Researcher: The target is a CMP/dCMP-type deaminase domain-containing protein from Chelonoidis abingdonii.

Target sequence: MQYMLYEIKWSNNKKPWQSCCHSTRTEHAEIHFIEDVFQEQRSDPSAHCSITWYMSWSPCGDCCKEIRDFLKDQPNVNLVIYVARIYWHKEETNRQGLRSLVNIGVTIRVMDLPAYSYCWRTFVDDDDEDEDDYWPRHFAPWIMLYSLELQTILQNIPSCLEISTDENQTPVFSLCVEDDQQKRALTSANP

Starting minibinder: QRRRESALRSLRHLEKAFGALEEELENADDEDREELLEEMEELYDIFAEVMFEMIVEAARERRQ

In silico complex, binder last:
Amino acid sequence: MQYMLYEIKWSNNKKPWQSCCHSTRTEHAEIHFIEDVFQEQRSDPSAHCSITWYMSWSPCGDCCKEIRDFLKDQPNVNLVIYVARIYWHKEETNRQGLRSLVNIGVTIRVMDLPAYSYCWRTFVDDDDEDEDDYWPRHFAPWIMLYSLELQTILQNIPSCLEISTDENQTPVFSLCVEDDQQKRALTSANP
Amino acid sequence: QRRRESALRSLRHLEKAFGALEEELENADDEDREELLEEMEELYDIFAEVMFEMIVEAARERRQ
């Protein structure tokens, strides 16, 4: 299921609109935002608008096309997207979709610990007394690996995120780069 | 609320399980290593799902 937390900040309004949505069987969260949420919240079409999405999955290639068309029609909108996971990160249509968004000025990042902390503080309204261990330090290296994978997508280089298998010819959880210059603790996979 | 505390407990459990897998990974041979990495990925997937579900639920409750 796709979850989305969002902020809409209008240049003529001091307070951002912060809410959430999720996908249904018939509608992606991204489409619901574009067609319903944004239209209902628009106050002045000429005002500058900053939108931030926090998503559990990156948008698929088809949703990326819809997002692009939306932004073409909304020149005063700036969009930033944080994603926890990259939807079918090896599929070329999804990879090209993400690149096409960045090419038109969308910022795309993987959710890091500060982003999780911000979402918690903003949407959950926390007192920090009971939450001294709720930030998952053990996941930080994994978040970094997904951030590197996103960079390979955006720079159009081969995927680096594979599950390690035995030697030779199988995909591995490693950086998939030239051997001697870029070696890591993990083995590389060949295309 | 109690649901929030239950979700936080679940997140702590996931983090502890992940940390245990990291320790096993340090001493794993190649076959065990691959399996452990798959388990770690699955735990992160669950973590992300639980985090977003919990935050969405809390955001809906604030409107009440």

Modeller: All structures and binding effects discussed here are computed, not measured.

Researcher: The first step is D45N/E53K. On the binder's second helix, D45 forms a salt bridge with target R85, and E53 rests against target Y3. What happens?

Modeller: Predicted affinity is about the same, so the starting design remains the current lead. N45 loses the salt bridge but keeps a backbone hydrogen bond to R85, and K53 still meets Y3. Neither acidic charge seems essential.

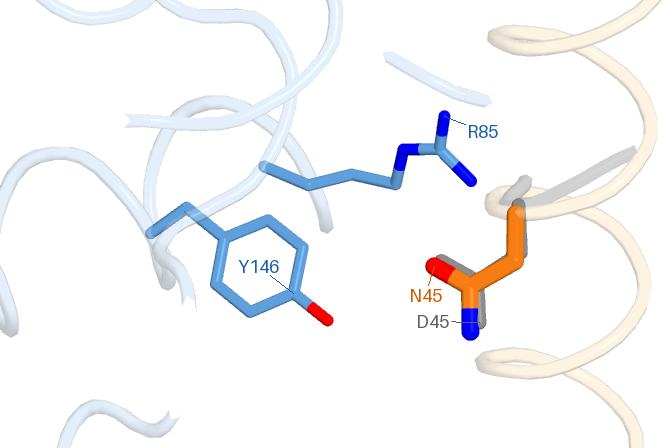
D45N beside target R85 and Y146, with the old side chain gray, the new one orange and target residues blue. Throughout, dashed lines are the polar contacts of just the one model drawn; the text goes by what most predictions agree on, which may be fewer bonds.

Researcher: What about E15R/E34T/A58Q? E15, on the first helix, touches target P136 and H138 and hydrogen-bonds to the R137 backbone. E34 has no steady contact, and A58 meets target V124.

Modeller: The modelled interaction gets weaker, and the swaps are dropped. R15 trades its old partners for a salt bridge with target D133, Q58 stays on V124, and binder R62 loses target T122 and F123. Those losses may outweigh the new bridge, but no single swap can be blamed.

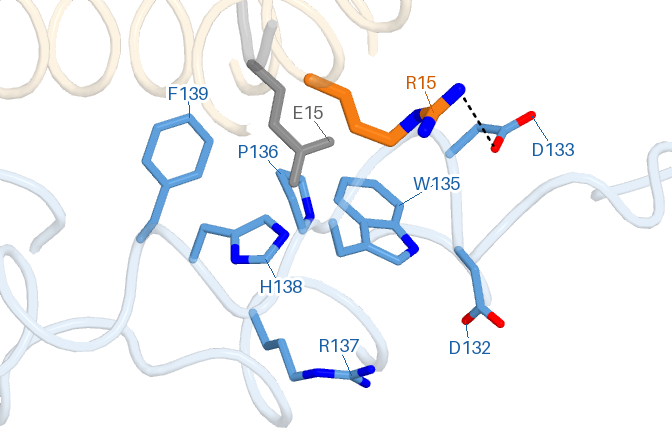
E15R near target D133, P136, R137 and H138.

Researcher: And F18V? That first-helix ring lies against target H138, F139 and W142.

Modeller: It is predicted to be tolerated, without displacing the current lead. Valine keeps H138 and F139 but no longer reaches W142, suggesting that a large ring is optional here.

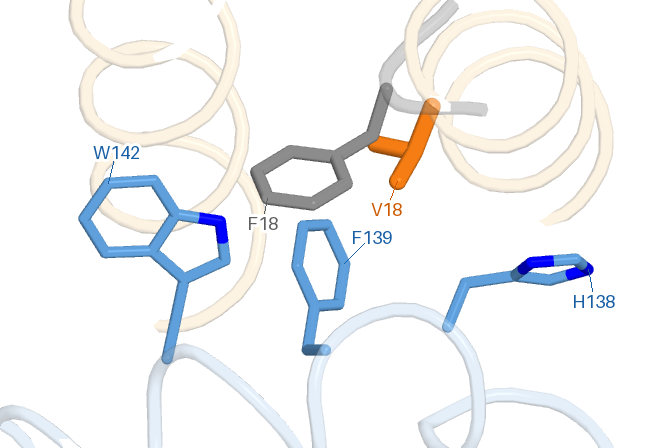
F18V with target H138, F139 and W142.

Researcher: A48, midway along the second helix, touches target R85. How does A48L fare?

Modeller: Predicted affinity is higher, making this the current lead. Leucine keeps R85 and reaches target Y116, while binder F52 gains target A84. Burying more nonpolar surface probably compensates for the hydrogen bonds that binder E41 and Y44 lose.

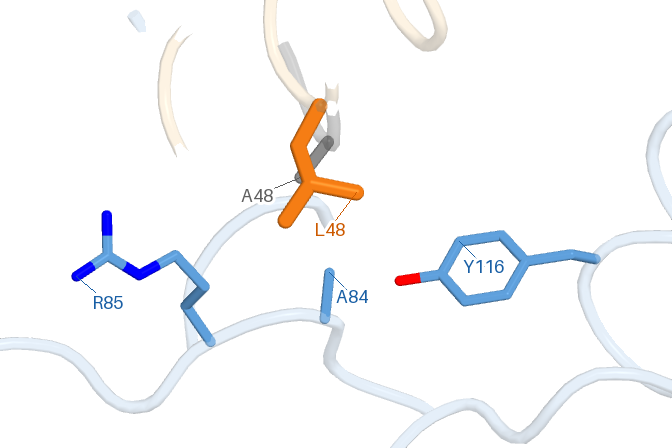
A48L among target A84, R85 and Y116.

Researcher: Next is D45S/M51L. D45 pairs with target R85, and M51 sits against target Y116 and W135.

Modeller: The calculation favors the pair, and both carry forward. S45 hydrogen-bonds to R85, L51 adds target W120, and binder E41 regains its hydrogen bond to target Y146. Leucine may fit the aromatic patch better, though the swaps' contributions can't be separated.

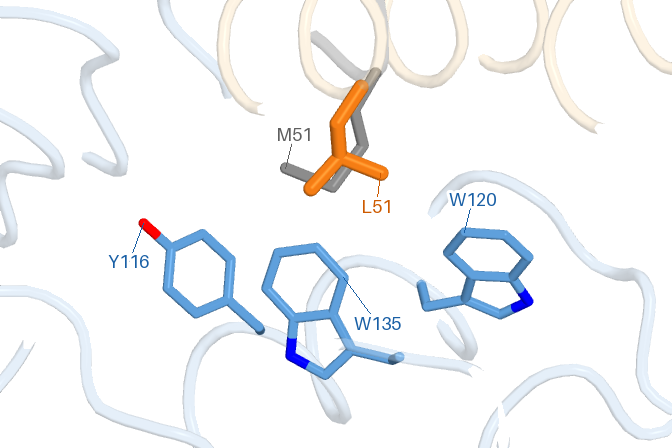
M51L with target Y116, W120 and W135.

Researcher: E41 also leans on target W142. What does E41H do?

Modeller: Predicted affinity is lower, so E41 stays. Histidine keeps W142 and the Y146 hydrogen bond and adds target I163, but the binder shifts position. The contacts alone don't explain the decline.

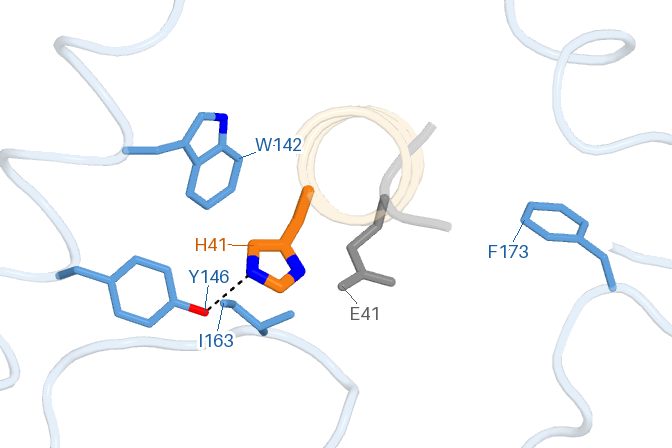
E41H near target W142, Y146 and I163.

Researcher: And D29G, in the binder's loop, where aspartate has no steady target contact?

Modeller: The modelled interaction is essentially unchanged, and the swap is set aside. Glycine makes no lasting contact either, as expected away from the interface.

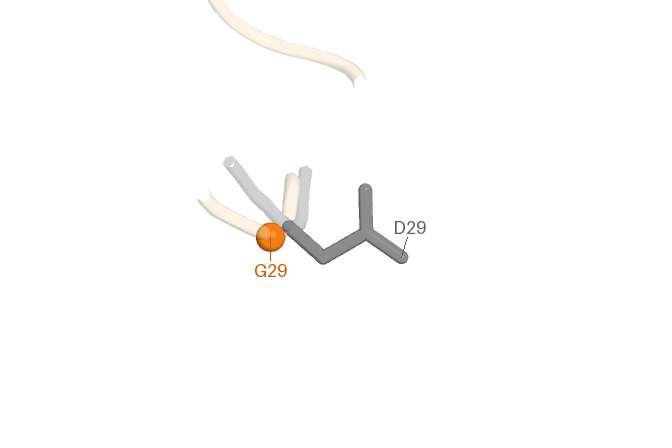
D29G, with no target residue close enough to draw.

Researcher: Consider F18H/I46E/A59W. F18 touches target F139 and W142, I46 has no steady partner, and A59, late in the second helix, meets target C20 and F123.

Modeller: This is predicted to be advantageous and becomes the current lead. W59 keeps alanine's partners, extends over target Q18 and S19, and hydrogen-bonds to S19. H18 retains F139 and hydrogen-bonds to W142, while E46 stays unengaged. Tryptophan's broader coverage is a plausible cause, but no variant isolates it.

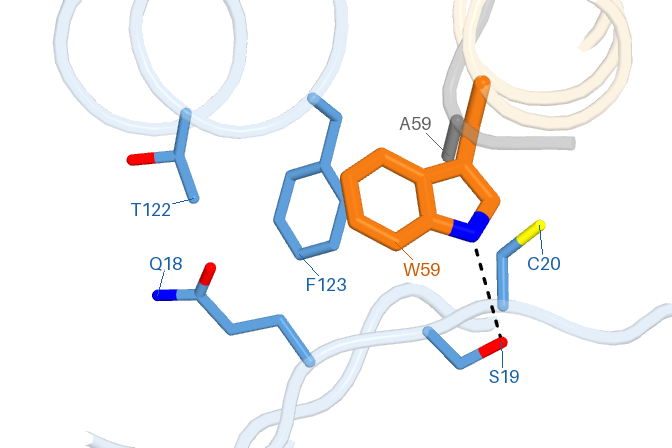
A59W with target Q18, S19, C20 and F123.

Researcher: How about E15A/E53K/R62K? E15 touches target P136 and H138, E53 meets target Y3, and R62, near the binder's end, hydrogen-bonds to the target's T122 backbone.

Modeller: Predicted affinity hardly moves, so the current lead stands. A15 keeps only P136, K53 stays on Y3, and K62 merely grazes target T122 through D125. The lost contacts apparently contribute little.

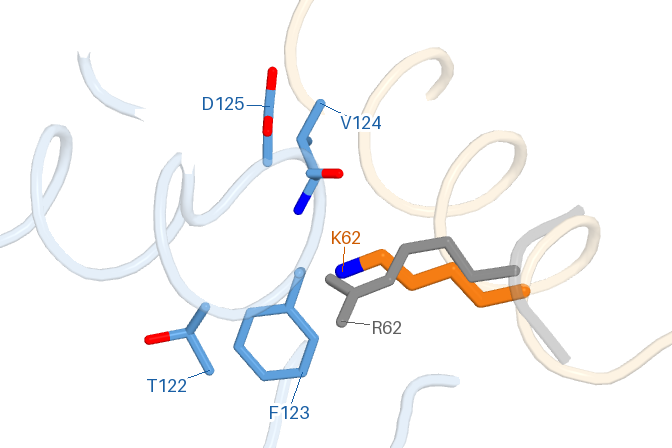
R62K near target T122, F123, V124 and D125.

Researcher: What if R62K is the only swap at that T122 contact?

Modeller: The calculation is indifferent, and arginine stays. Lysine preserves the backbone hydrogen bond this time, so either basic side chain seems able to supply it.

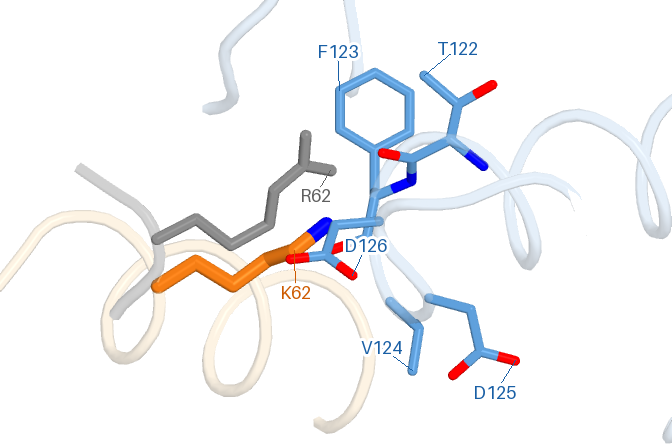
R62K beside target T122 through D126.

Researcher: Then E15A/E42G? E15 lies against target P136 and H138, while E42 has no steady partner.

Modeller: The pair is predicted to be tolerated, but isn't kept. Alanine again holds only P136, and G42 stays unengaged. Glycine generally destabilizes helices, though no penalty shows here.

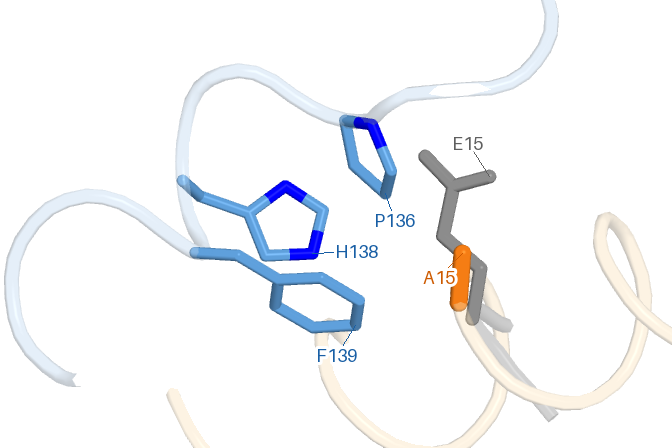
E15A with target P136, H138 and F139.

Researcher: What of R4K/E38R? R4, early in the first helix, brushes target V124, and E38 skims target S164 and T170.

Modeller: There is no appreciable change in predicted affinity, and neither is adopted. Both new residues lack steady contacts, so these positions look peripheral.

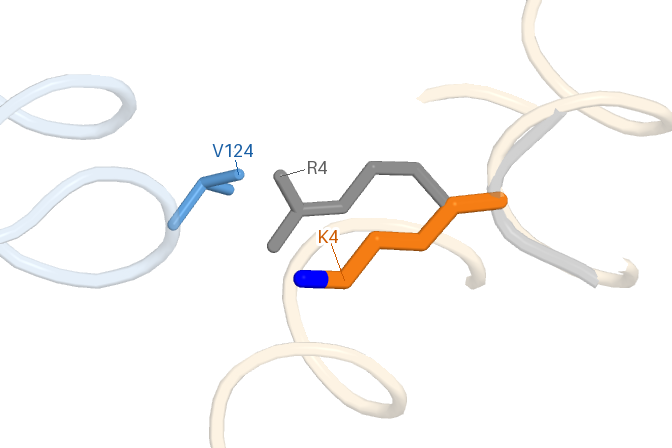
R4K near target V124.

Researcher: And R4K alone, replacing that faint V124 contact?

Modeller: The modelled interaction holds level, leaving the current lead in place. K4 now touches target W120 and V124 and forms a salt bridge with D125. A charge pair at the edge may gain little because water competes for both partners.

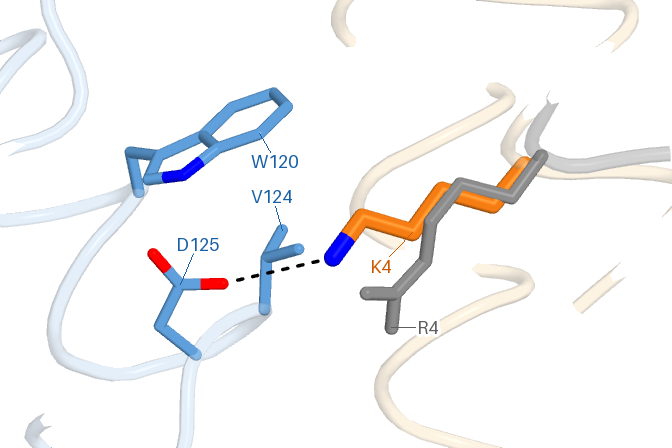
R4K with target W120, V124 and D125.

Researcher: Next, E39L/E53K. E39 has no steady contact, and E53 rests on target Y3.

Modeller: Predicted affinity is similar, so both are left out. L39 finds no partner and K53 keeps Y3. That contact probably uses the side chain's carbon stem, whichever charge it carries.

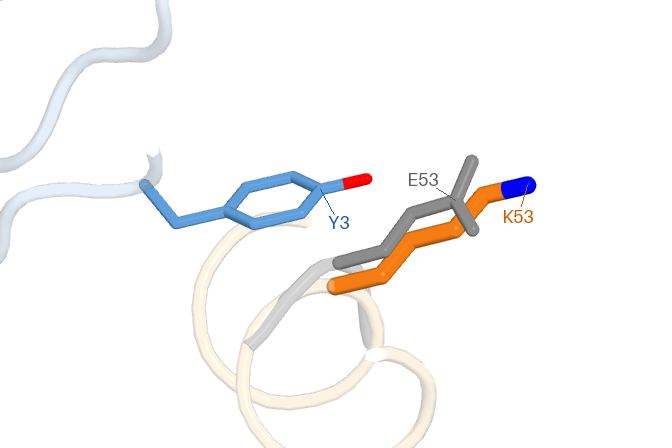
E53K beside target Y3.

Researcher: How does R4E/L48M/F52N fare? R4 grazes target V124, and L48 touches target A84, R85 and Y116. F52 nestles among target Y3, L5, M55, S56, A84, M111 and Y116.

Modeller: It is strongly disfavored by the calculation and discarded. No reliable binding arrangement emerges, so new contacts can't be described. Replacing an enclosed aromatic ring with a small polar amide is the likeliest cause, but the other swaps may contribute.

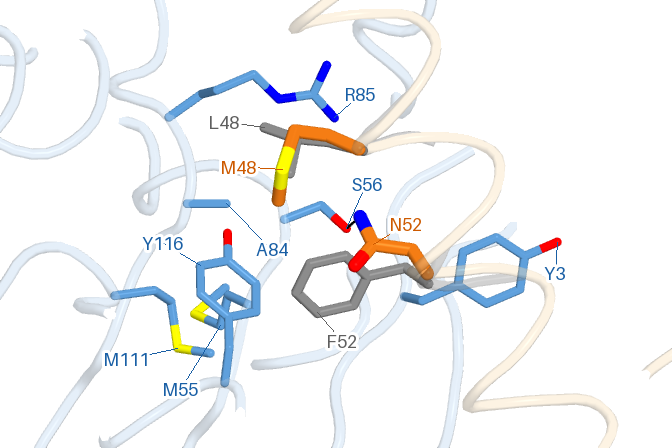
F52N and L48M among target Y3, M55, A84, R85, M111 and Y116.

Researcher: What about L48Q alone, at that site against target A84, R85 and Y116?

Modeller: Predicted affinity is far lower, so leucine stays. Glutamine touches and hydrogen-bonds to Y116 but loses A84 and R85, and binder F52 loses Y116. Together with A48L, this suggests the site needs nonpolar bulk that a hydrogen bond can't replace.

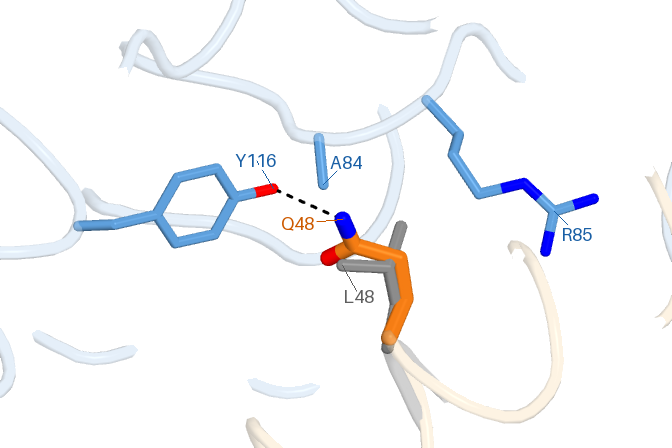
L48Q with target A84, R85 and Y116.

Researcher: And L37F/Y44R/E49K? L37 touches target F173, Y44 lies against target F139, W142 and Y146, and E49 forms a salt bridge with target R85.

Modeller: The combination is predicted to be damaging and isn't retained. The binder shifts, F37 loses F173, and R44 keeps W142 and adds target L145 but gives up F139 and Y146. K49 touches R85 without a salt bridge. Lost aromatic packing and adjacent positive charges could both matter.

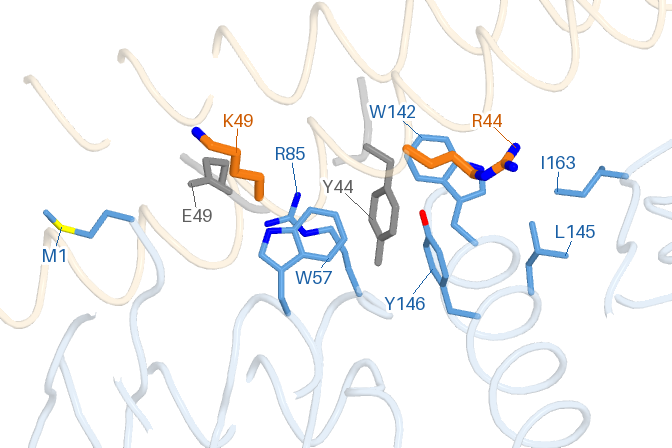
Y44R and E49K near target R85, W142, L145 and Y146.

Researcher: Which design comes out best overall?

Modeller: The one carrying F18H/D45S/I46E/A48L/M51L/A59W. Its predicted affinity is far higher than the starting design's, and its interface is modelled with confidence.

Final sequence: QRRRESALRSLRHLEKAHGALEEELENADDEDREELLEEMEELYSEFLEVLFEMIVEAWRERRQ

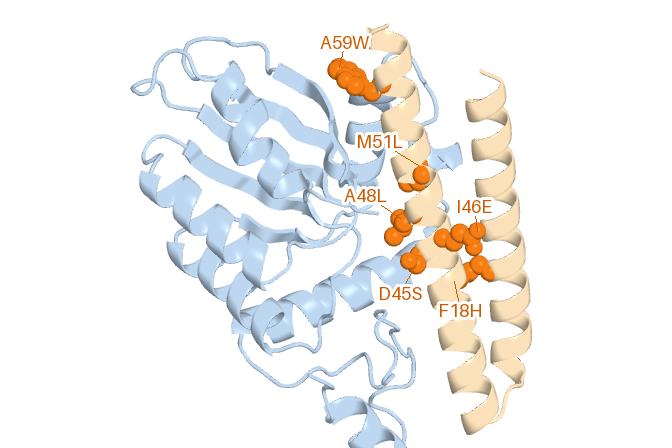
The final complex, with the target pale blue, the binder pale orange and side chains that differ from the start as orange spheres.

Researcher: What does this target want from a binder?

Modeller: The predictions favor a largely nonpolar face along the second helix. The clearest case is leucine at binder position 48, against target A84, R85 and Y116. Beside it, F52 fills the site around target Y3, M55 and M111, and I55 covers L5, F123 and V124. Leucine at 51, against target Y116 and W135, and tryptophan at 59, over Q18 to C20, are supported only within combined swaps.

Around that core, the calculations favor keeping Y44 against the target's F139, W142 and Y146, glutamate at 41, and partners for target R85 such as S45 and E49. Binder positions 4, 18, 29, 53 and 62 look more permissive. The predictions argue against glutamine at 48 and histidine at 41 and, less directly, against a small polar residue at 52 or positive charges at 44 and 49.